The target is 2-heptaprenyl-1,4-naphthoquinone methyltransferase.

Target sequence: MRNNSISPVKRSKAEARSNYNRLSRWYDGLAASEAKYRRMGVAALAVQPGESVLEIGFGTGGCLPDLAWQVGTAGFVCGIDLSDGMAAVARERLSAANLTDRVALTLGDAAYTPFGEGCFDAIFTSFTLELFDTPDITRVLGECQRILRPAGRLAVVALVKAAQPNLAERVYEWFHAKMPVAVDCRPILAQSALRETGFEIDRVISTKMWGLPVEVIVGRT

Starting minibinder sequence: MKKKYEHEVLWKHKYFNPFSGKYYIAAFIKYRNIDEPTPPKYKLLILYEIDEDYDVDDYDDDDVEID

In silico complex, binder last:
Amino acid sequence: MRNNSISPVKRSKAEARSNYNRLSRWYDGLAASEAKYRRMGVAALAVQPGESVLEIGFGTGGCLPDLAWQVGTAGFVCGIDLSDGMAAVARERLSAANLTDRVALTLGDAAYTPFGEGCFDAIFTSFTLELFDTPDITRVLGECQRILRPAGRLAVVALVKAAQPNLAERVYEWFHAKMPVAVDCRPILAQSALRETGFEIDRVISTKMWGLPVEVIVGRT
Amino acid sequence: MKKKYEHEVLWKHKYFNPFSGKYYIAAFIKYRNIDEPTPPKYKLLILYEIDEDYDVDDYDDDDVEID
Repeated sequence: MRNNSISPVKRSKAEARSNYNRLSRWYDGLAASEAKYRRMGVAALAVQPGESVLEIGFGTGGCLPDLAWQVGTAGFVCGIDLSDGMAAVARERLSAANLTDRVALTLGDAAYTPFGEGCFDAIFTSFTLELFDTPDITRVLGECQRILRPAGRLAVVALVKAAQPNLAERVYEWFHAKMPVAVDCRPILAQSALRETGFEIDRVISTKMWGLPVEVIVGRT
Repeated sequence: MKKKYEHEVLWKHKYFNPFSGKYYIAAFIKYRNIDEPTPPKYKLLILYEIDEDYDVDDYDDDDVEID
């Protein structure tokens, strides 16, 4: 249903607007915090010199330089993202870092990648699977299985569903329902999704981002 | 400005693009300018539309154009 009591204009009461402003500031802090968890994911993936790595959902390219640095000149980095606006920002970042020739960026749907079978040692994705509906998550993970070498690895950083949602989770879901453009990530059952597509889970780091459950998961083909 | 390159195709893939509903040859290449002692570069190319039953191994790697 459309924005109900949150169409705050219809009451225009100072209290209702103040509650919206507090929730919005909390959400802005949440979005700014994602970088810490992305760094945890890159560290957990532990790419090595000479390896080939793919980032799914590279966004503005915040992780691409770190990945390129870690694989070195003997390795290579690819990225896939659906957003041409994000890709433009990522290309500017790579140019400023003199990495344009070291990272190959592609616009595309991660459920249908142009990559060859077994061509990557490692795949990284953070706060991206939440953007797909459930059947497409299965297809994305199936593509990851196809393009990873045997015993290749995938690191996922994701908002995850808890069996008993806490207050922060209920606030996040309420905020998402009222501002879907600003809050696109939905909590998912990330470990189950990996297992159902055939990944063996090697490691799970369970943590929280402003009270929301976050997992860093490393799986192997 | 364009210079002659040498290249190696590292892999090819029959790529289905869900937005067009069509199949293409995707090729990942390692290439460098013949006249420069620089590290090689990497590029993913989406080449030609093909039929669903096309065997991408029939595509001649020497036909890849970088210029």

The structures and binding effects described here, however plausible, are computed predictions rather than measurements.

The first step is Ala26Tyr, in the binder's second strand, where alanine rests against target Pro114. The swap is predicted to be strongly deleterious. The variant cannot be placed reliably on the target, probably because a tyrosine ring does not fit the space a methyl group occupied.

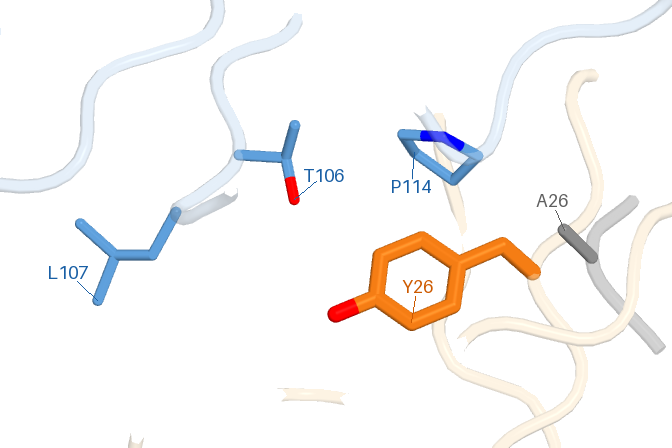
Ala26Tyr near target Thr106, Leu107 and Pro114, with the old side chain gray, the new one orange and target residues blue. Here and below, any dashes link polar atoms that lie close in one sampled model; only those that persist from model to model count as bonds in the text.

Tyr42Ser changes a third-strand residue of the starting design that touches target Phe76. The prediction is deleterious, and the binding position becomes uncertain. Serine is likely too small to replace the contact between aromatic rings.

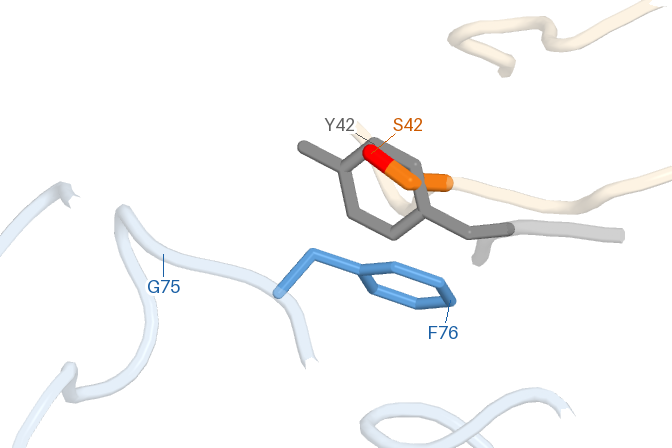
Tyr42Ser beside target Gly75 and Phe76.

His13Asn alters the first strand, where histidine lies against the target loop at Pro114, Phe115 and Gly116. This swap is predicted to be beneficial and gives the best design so far. Asparagine keeps those contacts and adds hydrogen bonds to the backbone of Pro114 and Phe115, suggesting that its short amide suits the loop's exposed peptide groups.

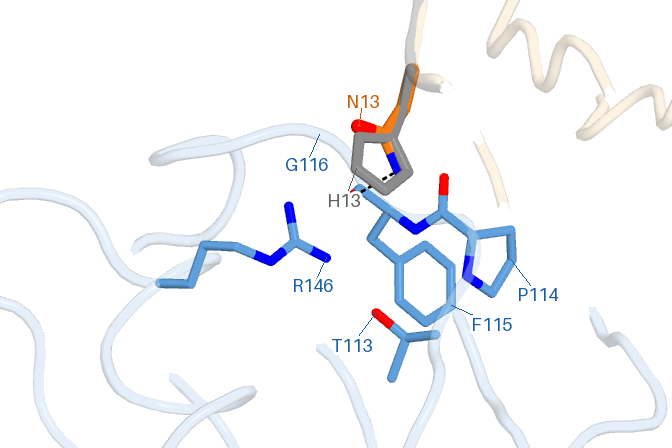
His13Asn with target Thr113 to Gly116 and Arg146.

Next, Phe28Leu replaces a second-strand ring that touches target Phe76 and Cys78. Relative to the Asn13 design, it is predicted to be deleterious. Leucine reaches Phe76 but not Cys78, and binder Phe16 loses target Tyr112. Binder Pro39 gains target Thr73, and binder Tyr42 forms a backbone hydrogen bond with target Asp101, but these apparently do not make up for the losses.

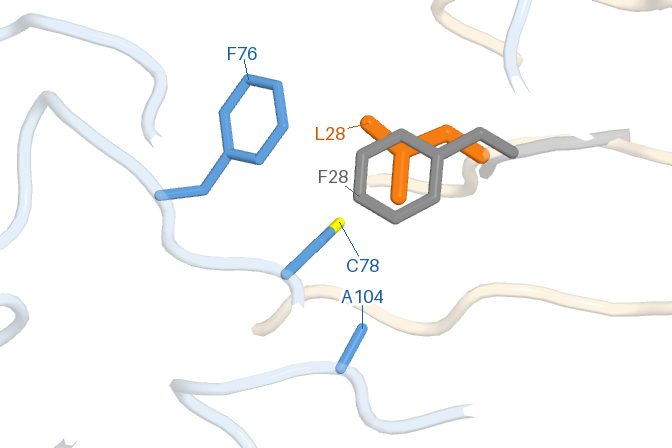
Phe28Leu with target Phe76, Cys78 and Ala104.

Phe28Leu + Lys41Met combines that swap with replacement of a third-strand lysine that forms a salt bridge with target Asp101. The pair is also predicted to be deleterious. Leu28 again misses Cys78, and Met41 touches Asp101 without a charge to pair with it. The Tyr42 backbone bond reappears, while binder Phe19 loses target Asp109. Since Phe28Leu is unfavorable alone, the cost of losing the salt bridge is unclear.

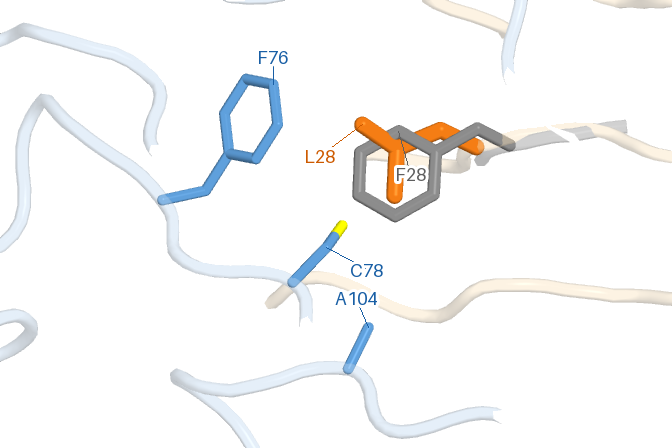
The Phe28Leu swap of this pair, with target Phe76, Cys78 and Ala104.

Tyr15Gln removes a first-strand ring lying against target Thr113 and Pro114. A strongly deleterious effect is predicted, with no dependable model of the complex. Aromatic rings stack well on proline, and a flexible amide is probably a poor substitute.

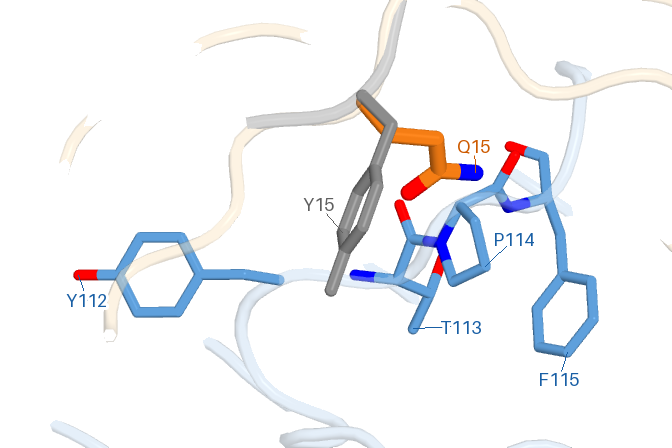
Tyr15Gln, overlaid on the earlier design's pose, with target Tyr112 to Phe115.

Trp11Gly strips the side chain from a first-strand residue that covers target Pro114, Phe115, Gly116 and Cys119. This is predicted to be strongly deleterious, and the binder's placement is unresolved. Glycine offers no side-chain interaction in return and may also loosen the strand.

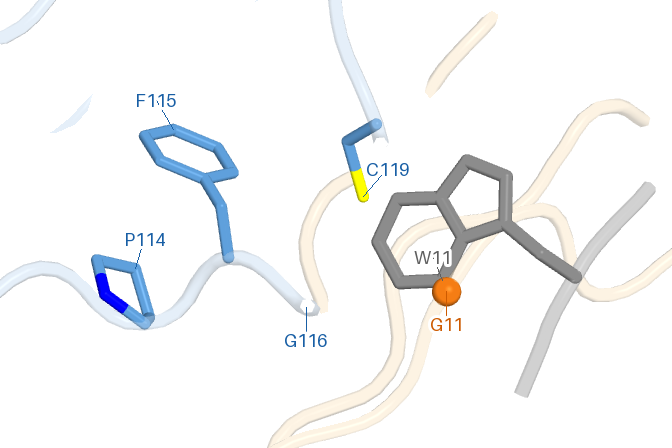
Trp11Gly with target Pro114, Phe115, Gly116 and Cys119.

Phe28Tyr adds a hydroxyl to the ring facing target Phe76 and Cys78. The predicted effect is strongly deleterious, and no credible binding arrangement emerges. The hydroxyl may crowd this largely nonpolar patch or be buried without a partner.

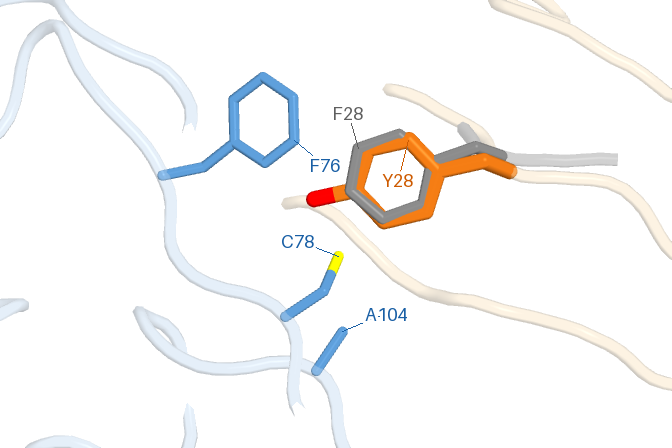
Phe28Tyr with target Phe76, Cys78 and Ala104.

Trp11Ser + Leu44Ile replaces the tryptophan over the target loop and a third-strand leucine touching target Thr106 and Pro114. Together the swaps are predicted to be beneficial, and both join Asn13 in the best design so far. Ser11 hydrogen-bonds to the Gly116 backbone and still touches Cys119, while Ile44 extends to target Ala104 and Phe115.

Nearby, binder Leu10 gains target Phe76 and binder Tyr15 gains target Tyr112, though Phe19 loses Asp109. Asn13 shifts its hydrogen bond from Pro114 to Thr113 and leaves Gly116. Serine's hydrogen bond, which a glycine side chain cannot supply, and isoleucine's broader contact may both help, but neither swap is tested alone.

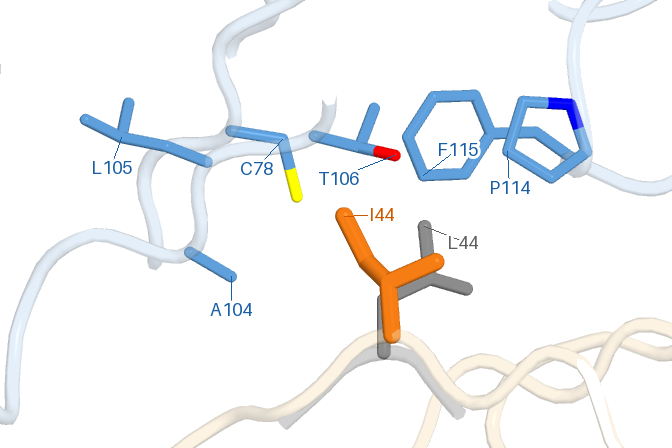
Leu44Ile with target Cys78, Ala104 to Thr106, Pro114 and Phe115.

Asn13Met + Lys43Met changes the asparagine bonded to the backbone of target Thr113 and Phe115, and a third-strand lysine that only grazes target Ala104. The combination is predicted to be strongly deleterious and leaves the complex poorly defined. Methionine cannot reproduce the amide's hydrogen bonds, a likely cause, although Lys43Met may contribute.

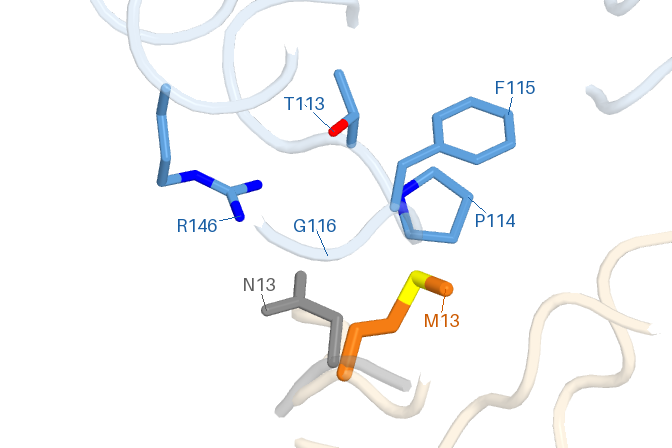
Asn13Met, overlaid on the earlier design's pose, with target Thr113 to Gly116 and Arg146.

In Tyr15Arg + Lys41Met, the tyrosine being replaced spans target Tyr112, Thr113 and Pro114, and the lysine touches target Asp101, now without a salt bridge. The prediction is strongly deleterious, with no trustworthy placement. The resemblance to Tyr15Gln points to loss of the ring, but the two effects are not separated.

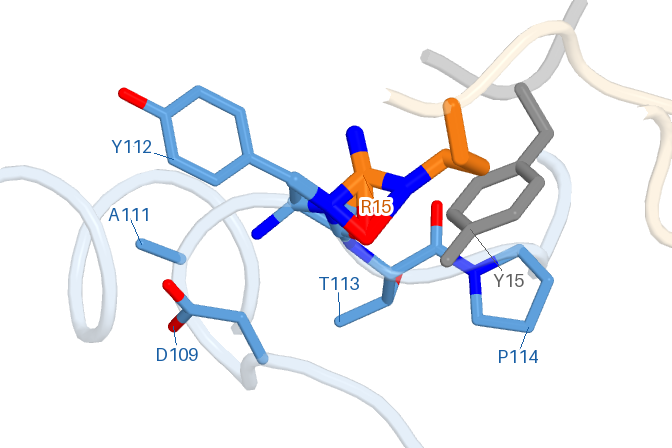
Tyr15Arg with target Asp109 and Ala111 to Pro114.

Asn13Tyr + Ile44Leu puts a ring in place of the loop-bonding amide and restores leucine where isoleucine meets target Ala104, Thr106, Pro114 and Phe115. This pair is predicted to be strongly deleterious, and its binding mode is undetermined. Leucine served in earlier designs, so suspicion falls mainly on tyrosine, which may be too large to sit against the loop.

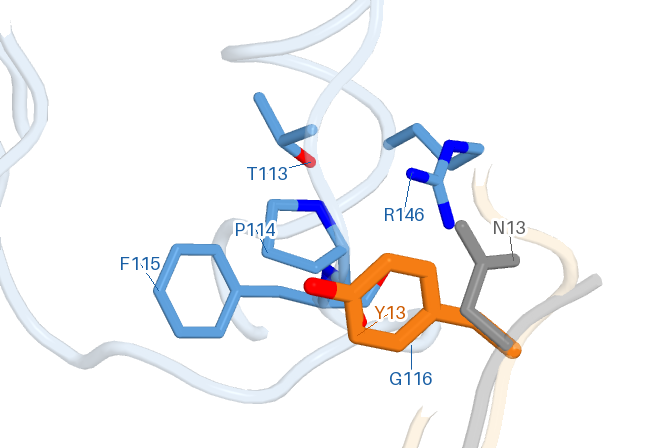
Asn13Tyr, overlaid on the earlier design's pose, with target Thr113 to Gly116 and Arg146.

Leu10Phe + Asn13Gln enlarges two first-strand residues, the leucine touching target Phe76 and the asparagine bonded to target Thr113 and Phe115. The outcome is predicted to be strongly deleterious, and the binder finds no well-defined position. Added bulk at either site could push the strand away from the target.

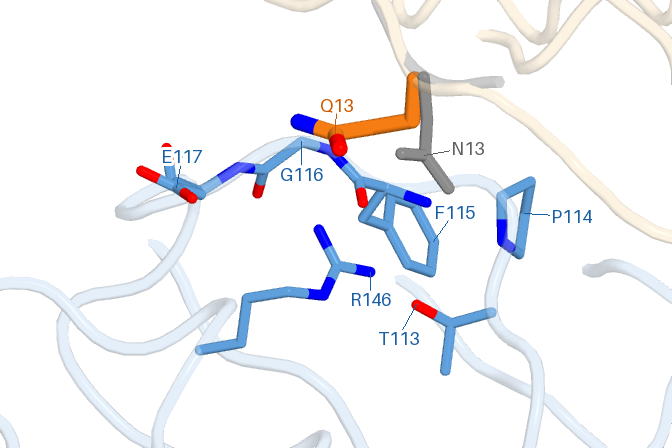
Asn13Gln, overlaid on the earlier design's pose, with target Thr113 to Glu117 and Arg146.

Ser11Leu + Ile50Val replaces the serine that bonds to target Gly116 and touches Cys119, along with a binder loop residue that has no persistent target contact. A strongly deleterious effect is predicted, and the modelled complex is unreliable. Leucine probably supplies neither serine's hydrogen bond nor tryptophan's broad, flat surface, though an indirect effect of Val50 is possible.

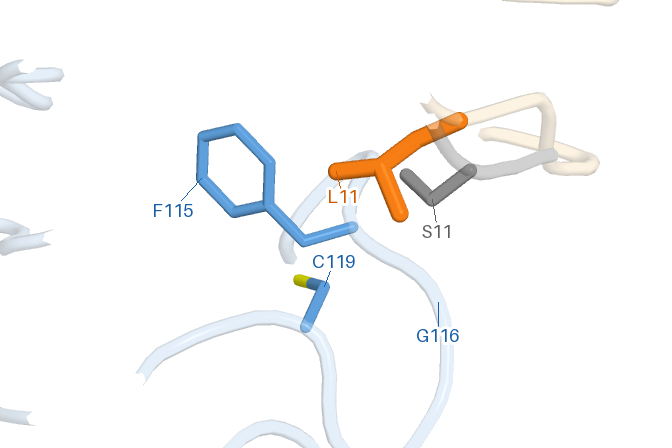
Ser11Leu with target Phe115, Gly116 and Cys119.

Phe28Leu is now applied to the design carrying Ser11, Asn13 and Ile44, in which the ring touches target Phe76, Cys78, Phe115 and Cys119. Here it is predicted to be beneficial and is kept in the best design so far. Leucine gives up Phe115 and Cys119 but, unlike before, retains Cys78 as well as Phe76. Binder Ile44 also reaches Cys78, and the Tyr42 backbone bonds to target Asp101. The reversal suggests that the swaps at positions 11 and 44 reseat the binder so that the smaller side chain fits.

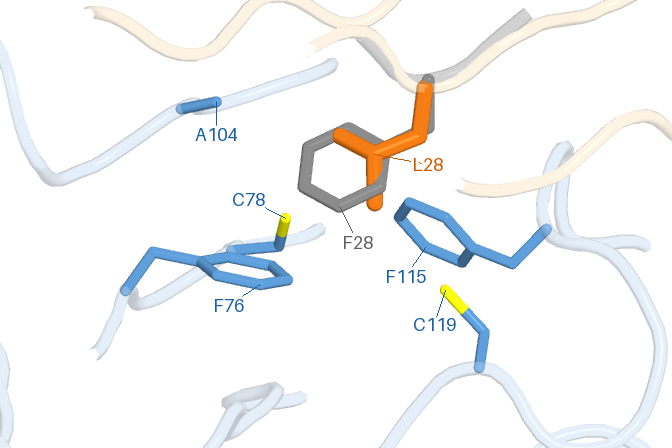
Phe28Leu with target Phe76, Cys78, Ala104, Phe115 and Cys119.

Ala26Leu enlarges the binder's methyl group facing target Pro114. Against the updated design, this is predicted to be strongly deleterious, and no convincing complex results. As with tyrosine, lack of room is the likely reason.

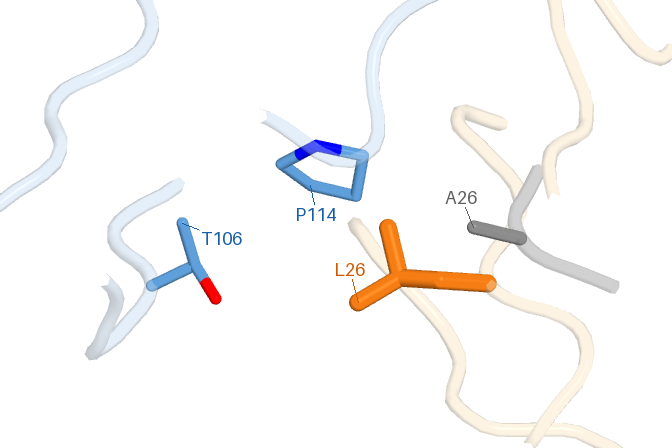
Ala26Leu with target Thr106 and Pro114.

Asn13Gln, this time alone, lengthens the side chain bonded to the backbone of target Thr113 and Phe115. It is predicted to be deleterious. Glutamine preserves these hydrogen bonds and even adds contact with Gly116, so the contacts do not explain the result. Its extra flexibility may make the same bonds costlier to form.

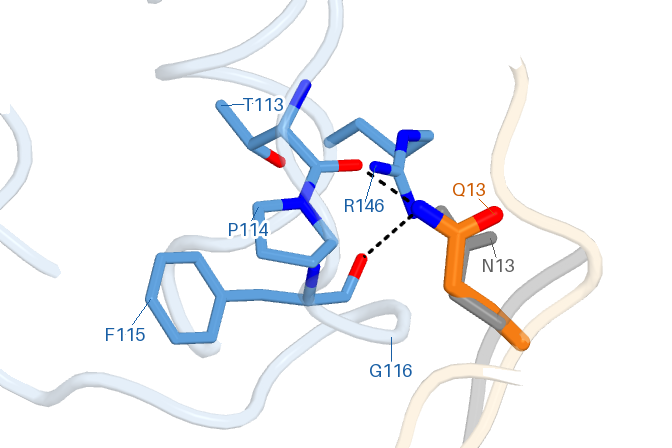
Asn13Gln with target Thr113 to Gly116 and Arg146.

Tyr24Lys + Lys41Met changes a second-strand tyrosine with no lasting target contact and the lysine beside target Asp101. The prediction for the pair is deleterious. Lys24 stays clear of the target and Met41 still touches Asp101, while binder Pro39 gains target Thr73 and Ile44 loses Cys78. Removing a positive charge near Asp101 or disturbing the binder's sheet could be responsible.

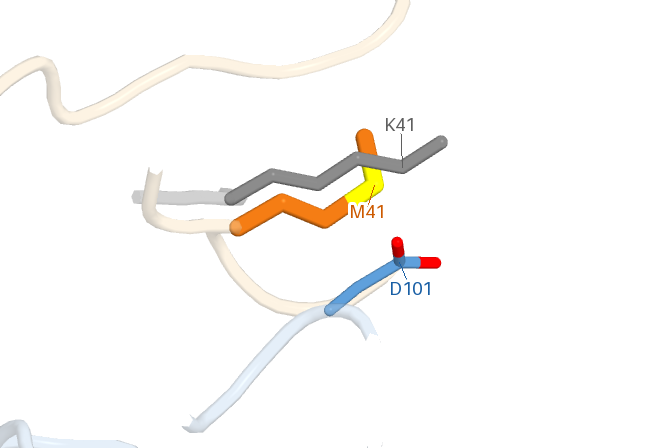
Lys41Met beside target Asp101.

The best design overall carries Trp11Ser + His13Asn + Phe28Leu + Leu44Ile. Relative to the start, this set is predicted to be strongly beneficial, and the interface is modelled with confidence.

Final sequence: MKKKYEHEVLSKNKYFNPFSGKYYIAALIKYRNIDEPTPPKYKILILYEIDEDYDVDDYDDDDVEID

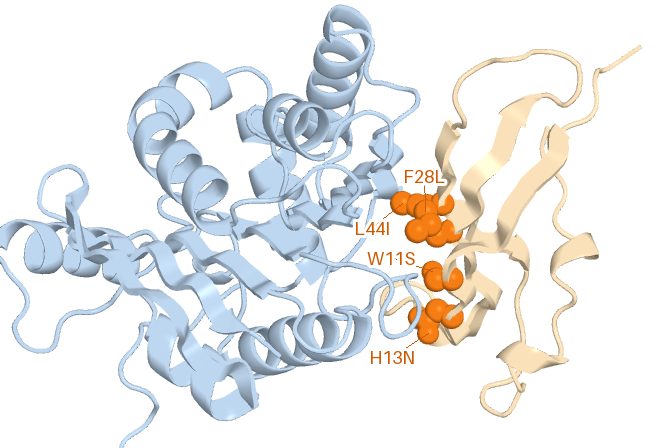
The whole final complex, with the target pale blue, the binder pale orange and side chains that differ from the start shown as orange spheres.

For this target, the predictions favor a binder sheet that meets the Tyr112 to Gly116 loop with both polar and aromatic side chains. Short polar residues, binder Ser11 and Asn13, hydrogen-bond to the loop's backbone. Binder Tyr15 lies across target Tyr112 to Pro114, with Phe16 and Pro18 also against Tyr112 and Phe19 against target Leu82. Binder position 26, facing Pro114, favors a residue as small as alanine.

On the neighboring target strands, the predictions favor closely fitted nonpolar groups: binder Leu10 and Tyr42 against Phe76, Leu28 against Phe76 and Cys78, and Ile44 spanning Cys78, Ala104, Thr106 and the loop. Leu28 is favored only once Ser11 and Ile44 are present. At the edge, the Tyr42 backbone and Lys41 meet target Asp101, although the lysine's own contribution is not isolated.

The predictions disfavor bulk at binder position 26, tyrosine at 28, glycine at 11, and loss of the rings at 15 and 42. They also disfavor glutamine at 13 and, on the weaker evidence of paired swaps, methionine or tyrosine at 13 and leucine at 11.